The target is an endonuclease/exonuclease/phosphatase family protein from Bacillales, possibly a single domain of it.

Target sequence: MEPNIGDTKRREYGTAIISKYPIIKATNTFLTSVGEQRGLLHATVNVKGYHVQVYNTHLGLDEASRTTQIEEIITESNKFEGPSVLMGDFNTTPETAEIQKLLTGSKFIDSFSGIEAPYTFPVPNPIKQIDYIFTSDFINIANQRVLFTEASDHLPIITTIELSKVKTVSYQGTVFYLFWMI

Starting binder sequence: MDLIPGVDKEGNLFVANGFDDDDGKPEIIALSNFTKESLEKVLEVLIEDTKDEYDKEFLRKAIKILKKIL

Predicted structure:
Amino acid sequence: MEPNIGDTKRREYGTAIISKYPIIKATNTFLTSVGEQRGLLHATVNVKGYHVQVYNTHLGLDEASRTTQIEEIITESNKFEGPSVLMGDFNTTPETAEIQKLLTGSKFIDSFSGIEAPYTFPVPNPIKQIDYIFTSDFINIANQRVLFTEASDHLPIITTIELSKVKTVSYQGTVFYLFWMI
Amino acid sequence: MDLIPGVDKEGNLFVANGFDDDDGKPEIIALSNFTKESLEKVLEVLIEDTKDEYDKEFLRKAIKILKKIL
Repeated sequence: MEPNIGDTKRREYGTAIISKYPIIKATNTFLTSVGEQRGLLHATVNVKGYHVQVYNTHLGLDEASRTTQIEEIITESNKFEGPSVLMGDFNTTPETAEIQKLLTGSKFIDSFSGIEAPYTFPVPNPIKQIDYIFTSDFINIANQRVLFTEASDHLPIITTIELSKVKTVSYQGTVFYLFWMI
Repeated sequence: MDLIPGVDKEGNLFVANGFDDDDGKPEIIALSNFTKESLEKVLEVLIEDTKDEYDKEFLRKAIKILKKIL
């Protein structure tokens, strides 16, 4: 019942969204989980008048959980029609059924789909793409990078975007995603 | 720059500039599976990768705020 103050400062890991532009709405939605409770972190960001929906997640370790969680993410993200970015550690690779369900059943595309071997895990010798930045309509992809560092067992990934379909003038932005596990 | 932190009941962090006063490129960072130490290390890598001094200052301020919350 009482909060354990000594333990709260020793968080093992967490999720975050950090923005140079105002966050005008922020929520966390629980995803159906086995074991560790997973969530979908959602921020509406005001990028110079554009409301960009930003999602961050860390999916479960088993296929059945990830499949259900992806269905829930599709349902939640479909509540908004403008530009959306879905980022996270999806714990699986692009060819799997659950990632293909996302790609075929939603507005999202993999911003790294044209990049050869965009592996993020494990550091220092990555062999799997399990971290993603997905983008929706209204977003043009301008650049993609995988940053090498040993600061984490996952490599950070960066996607540079432009918000082009809802404006008379192209607007260029940068969105990036960092995942790691200690 | 006026950063506004938020923490939900599950310990998820939201940190944003409260005003649209940035003339640089937009930068949105999503983090998962971080600890206090790994967060600092990765954000320092991003600072080194970033060319714009305003963007670097944003990241430095974000680190300071996050270290106090965590």

All structures and changes in binding described here come from computation, not from measurement.

The first round pairs L13R, in the binder's second strand, with L70S, at its C-terminus. In a word, the predicted binding is worse. L13 makes backbone hydrogen bonds with the target's T15 and I17, whereas R13 only grazes T15 and A16. Position 70 has no stable target contact in either form. The lost strand pairing is the likelier cause, though neither mutation is tested alone.

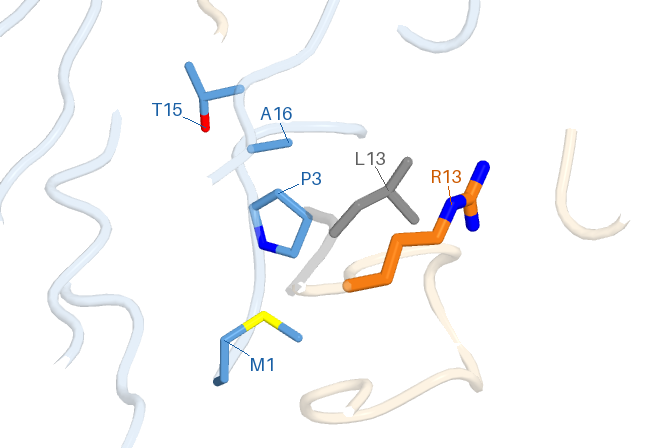
L13R near the target's M1, P3, T15 and A16, with the old side chain gray, the new one orange and target residues blue. Dashes in these pictures mark polar contacts in a single prediction; the discussion ignores those that don't recur across predictions.

The I29M variant, altered in the binder's third strand, shows a loss of predicted affinity. Methionine keeps the backbone hydrogen bond to the target's I18 and adds packing against I18 and F179, so the contacts do not explain the decline. Isoleucine, branched at its β-carbon, may simply support a strand better.

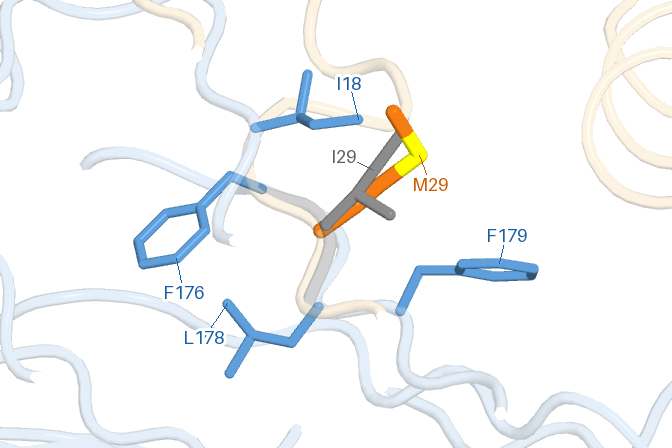
I29M with the target's I18, F176, L178 and F179.

If V15P is introduced into the second strand, binding is expected to stay about the same. Valine hydrogen-bonds through its backbone to the target's I17 and S19 and rests against I18. Proline has no amide hydrogen to donate, and the binder moves, placing P15 against the target's G49 and Y50. The tie thus reflects a different pose, and the starting design remains the incumbent.

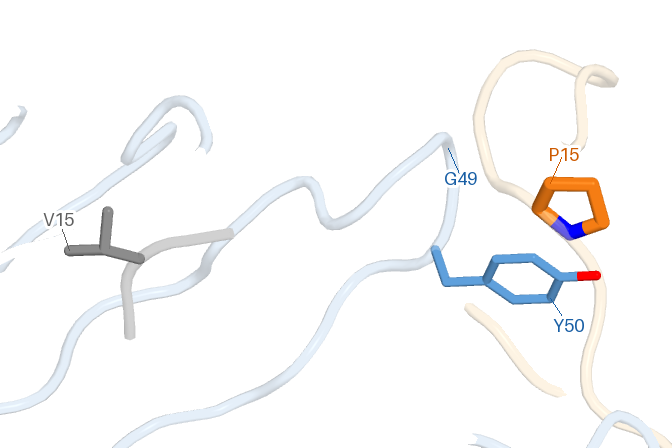
V15P with the target's G49 and Y50, the old binder overlaid on the new pose.

A16Y, one position along, is best summed up as far better in predicted binding, and it becomes the incumbent. Tyrosine lies against the same target residues as alanine, P22 and I23, while the binder's V45 gains contact with the target's L147. The ring plausibly covers more of this nonpolar patch, although the nearly unchanged contacts hardly account for so large a gain.

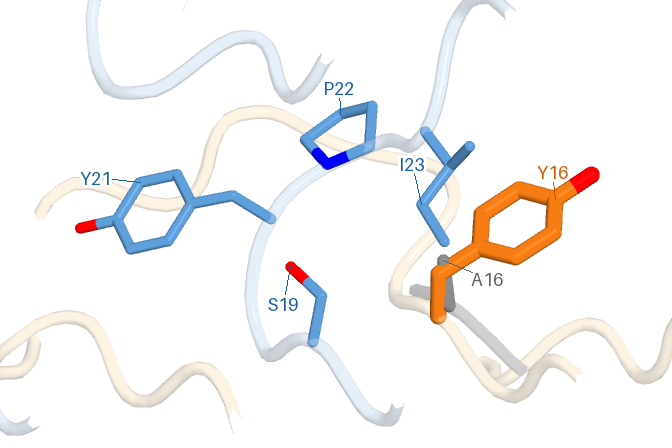
A16Y with the target's S19, Y21, P22 and I23.

The next variant, Y16F, suffers a large loss of predicted affinity. The pose shifts, the ring leaves the target's P22 and I23 for S19 and Y21, and the binder's D20 loses its hold on Y21 and K48. Only a hydroxyl has been removed, which suggests that it helps position the ring, but no hydrogen bond to the target is seen to confirm this.

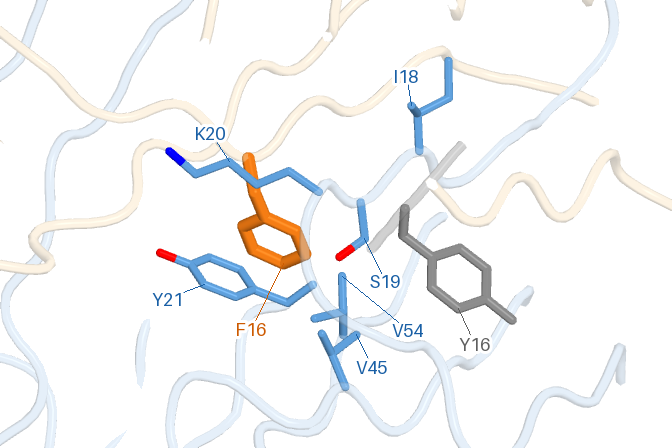
Y16F with the target's I18, S19, K20, Y21, V45 and V54, the old binder overlaid on the new pose.

When N12Q and L13A enter the second strand together, the verdict is a severe impairment of modelled binding. The binder's N12 had touched the target's L41, and L13 had paired with T15 and I17. Now Q12 pairs with T15, A13 turns toward N28 and L41, and the backbone bonds to I17 and S19 come from the binder's F14 and Y16. The strand appears to have slipped by one residue, costing F14 its packing on I17, I23 and A26.

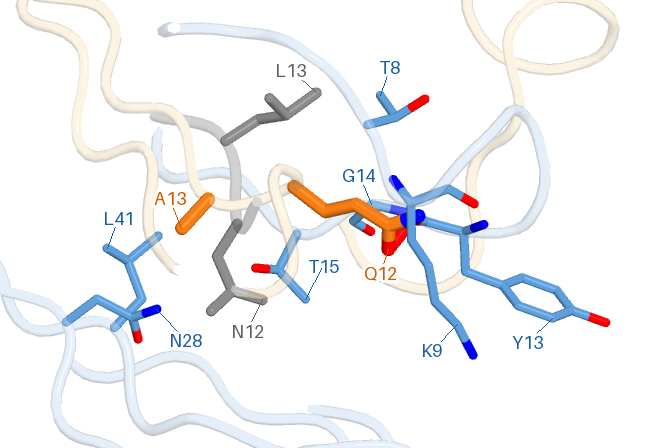
N12Q and L13A with the target's T8, K9, Y13, G14, T15, N28 and L41, the old binder overlaid on the new pose.

For K9E, in a binder loop, combined with I29V, the one-word forecast for binding is weaker. Neither lysine nor glutamate at position 9 holds a lasting contact with the target. V29 preserves the backbone bond to the target's I18 but loses the contact that isoleucine makes with F179 in the incumbent. Valine may be too short, although the charge reversal could also contribute.

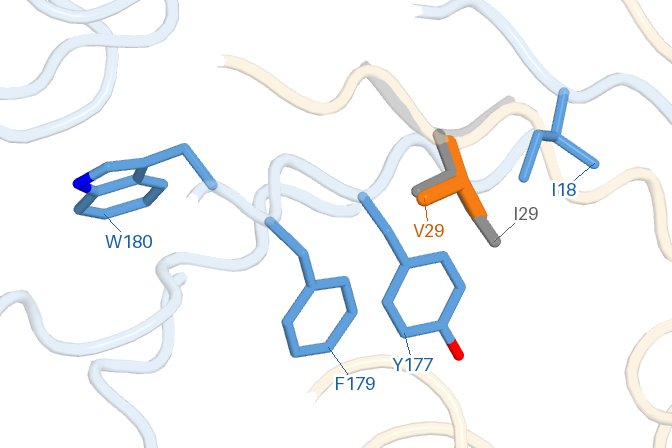
I29V with the target's I18, Y177, F179 and W180.

Variant Y16L brings a steep fall in predicted affinity. Where tyrosine sat on the target's P22 and I23, leucine finds no steady partner. The binder shifts, and its L13 loses the backbone bond to the target's T15. Since phenylalanine also fares badly, hydrophobic bulk alone seems insufficient here.

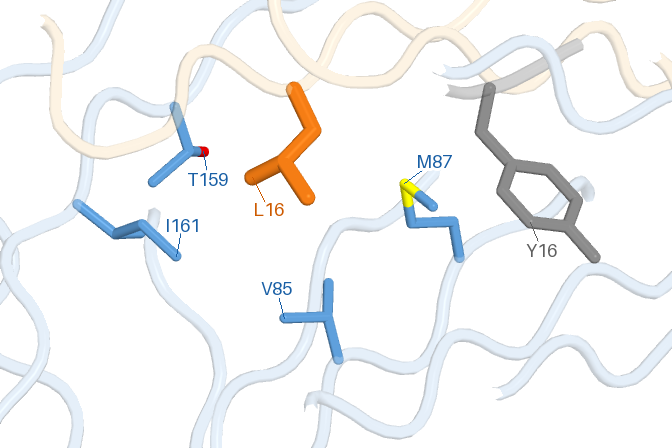
Y16L with the target's V85, M87, T159 and I161, the old binder overlaid on the new pose.

If the loop mutation D20S is introduced with F58L, in the binder's second helix, binding is expected to be greatly impaired. D20 lies against the target's Y21 and K48 and hydrogen-bonds to the K48 backbone, while serine touches only K20. F58 spans the target's I18, S19 and K20, but leucine keeps none of these contacts. Both smaller side chains give up interactions, and their shares of the loss cannot be separated.

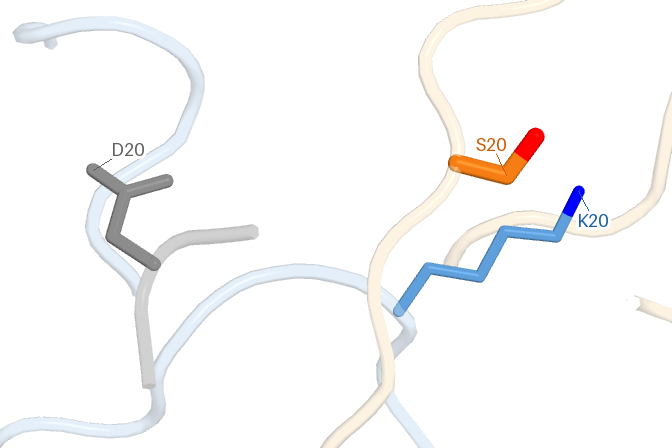
D20S with the target's K20, the old binder overlaid on the new pose.

D21L, in the same binder loop, can be summed up as neutral for predicted binding. Neither aspartate nor leucine engages the target consistently, so the new hydrophobic group apparently has nothing to bury against. The incumbent stays.

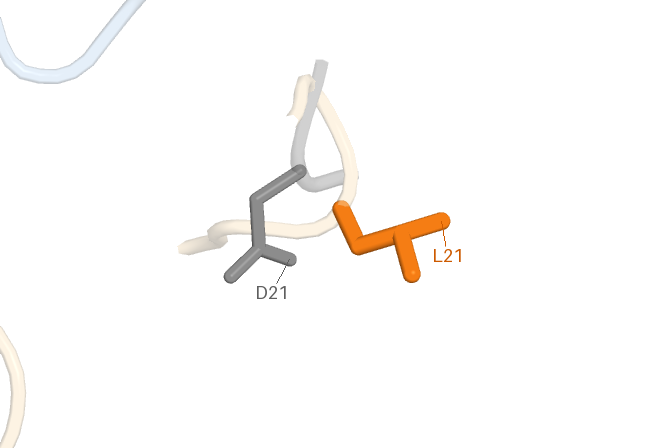
D21L, with no target residue near enough to be drawn.

The variant combining F14E, in the second strand, with D21S shows a large loss of predicted affinity. F14 nestles among the target's I17, I23, A26 and L41, whereas glutamate makes no stable contact and the pose shifts. S21 merely brushes the target's K20. Given the earlier tolerance at position 21, the probable cause is a charge placed at a hydrophobic patch.

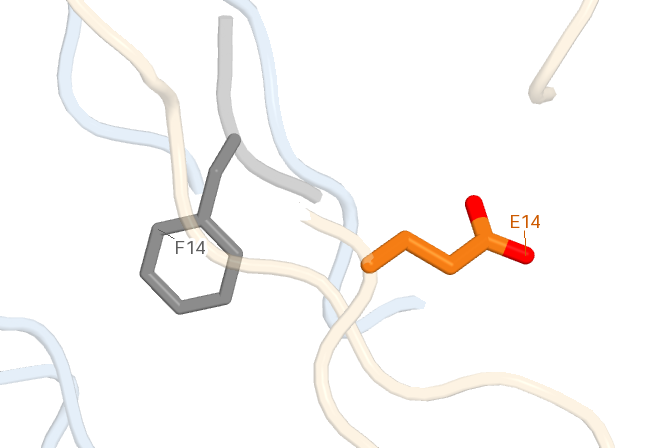
F14E, with the old binder overlaid on the new pose and no target residue near enough to be drawn.

With F14L and F58M introduced together, the computed verdict is again severe impairment. No reliable pose emerges, so the new contacts cannot be described. The binder's F14 had covered the target's I17, I23, A26 and L41, and F58 its I18, S19 and K20. Both replacements remain nonpolar, suggesting that ring size or shape matters in at least one place.

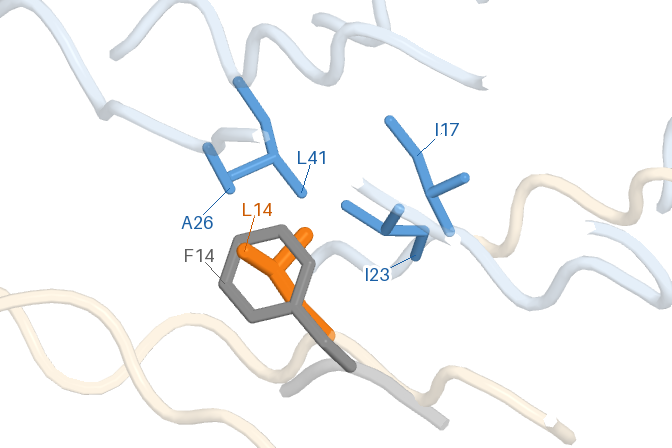
F14L with the target's I17, I23, A26 and L41.

N12R, judged on predicted binding, is far worse. Arginine rests on the target's T15 instead of L41, and more distant contacts disappear, including the hydrogen bond from the binder's D20 to the target's K48 backbone. A long, charged side chain may fit poorly at this end of the strand and disturb the binder's overall seating.

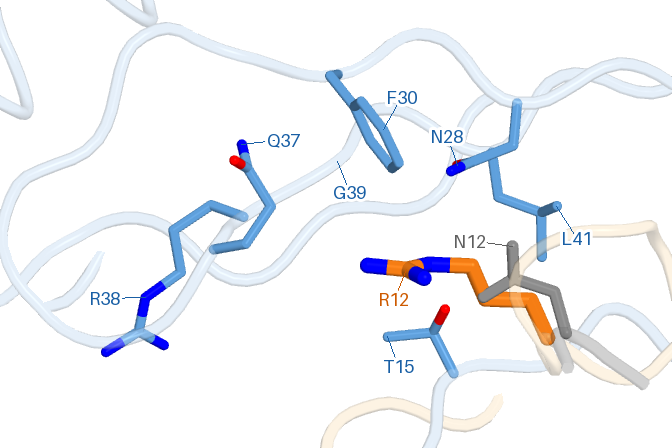
N12R with the target's T15, N28, F30, Q37, R38, G39 and L41.

The variant carrying N12F and L13I also loses heavily in predicted affinity. F12 touches the target's N28 in place of L41, and I13 retains contact with A16 but no longer pairs with T15 and I17. Either mutation could be responsible. Every replacement tried for N12 is larger and leaves L41, which hints that this position needs a compact residue.

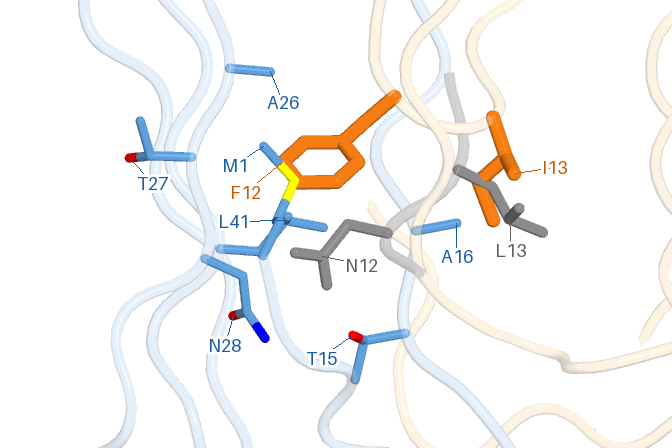
N12F and L13I with the target's M1, T15, A16, A26, T27, N28 and L41, the old binder overlaid on the new pose.

If E27L, in the third strand, is introduced with D55N, in the second helix, binding is predicted to improve, and both are carried forward. L27 keeps glutamate's backbone bond and packing with the target's K20 and adds contact with Y177. N55 exchanges aspartate's salt bridge to K20 for a hydrogen bond and packing. Leucine plausibly suits the aromatic ring and the lysine's aliphatic stem, and removing negative charges may ease burial, but the gain belongs to the pair.

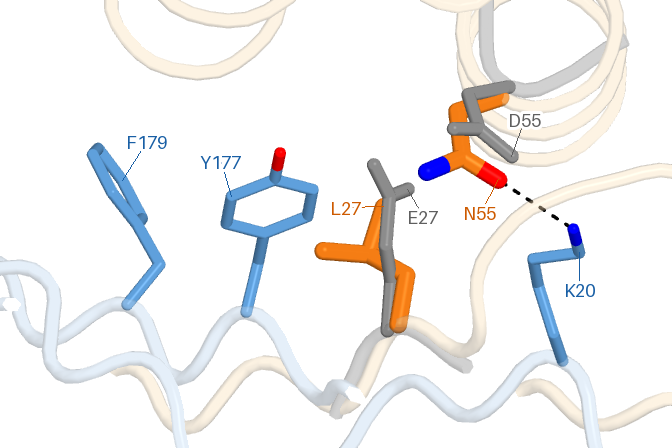
E27L and D55N with the target's K20, Y177 and F179.

The best design carries A16Y, E27L and D55N. Its modelled interface is confident, and its predicted binding is far better than that of the starting design.

Final binder sequence: MDLIPGVDKEGNLFVYNGFDDDDGKPLIIALSNFTKESLEKVLEVLIEDTKDEYNKEFLRKAIKILKKIL

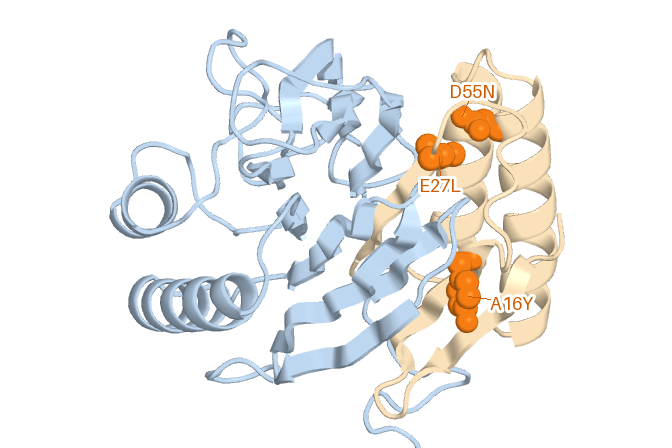
The final complex, with the target pale blue, the binder pale orange and the side chains that differ from the start as orange spheres.

Against this target, the predictions favor a binder built on backbone pairing. Its second strand runs along the target's T15 to S19, while its third bonds to the target's A16, I18 and K20 and to the C-terminal strand at Y177, F179 and M181. On that frame, the binder does best with a compact asparagine at 12, leucine at 13, phenylalanine at 14 for the hydrophobic patch around the target's I17 and I23, tyrosine at 16 over P22 and I23, and isoleucine at 29 beside F179.

Around the target's K20, the models prefer the binder's L27 and N55 together to the original acidic pair, and they support keeping F58 there and D20 by the target's K48, although these too are tested only in combinations. Binder position 21 appears tolerant. The predictions argue against larger residues at 12, a charge at 14, phenylalanine or leucine at 16, and substitutions that shift the strand register.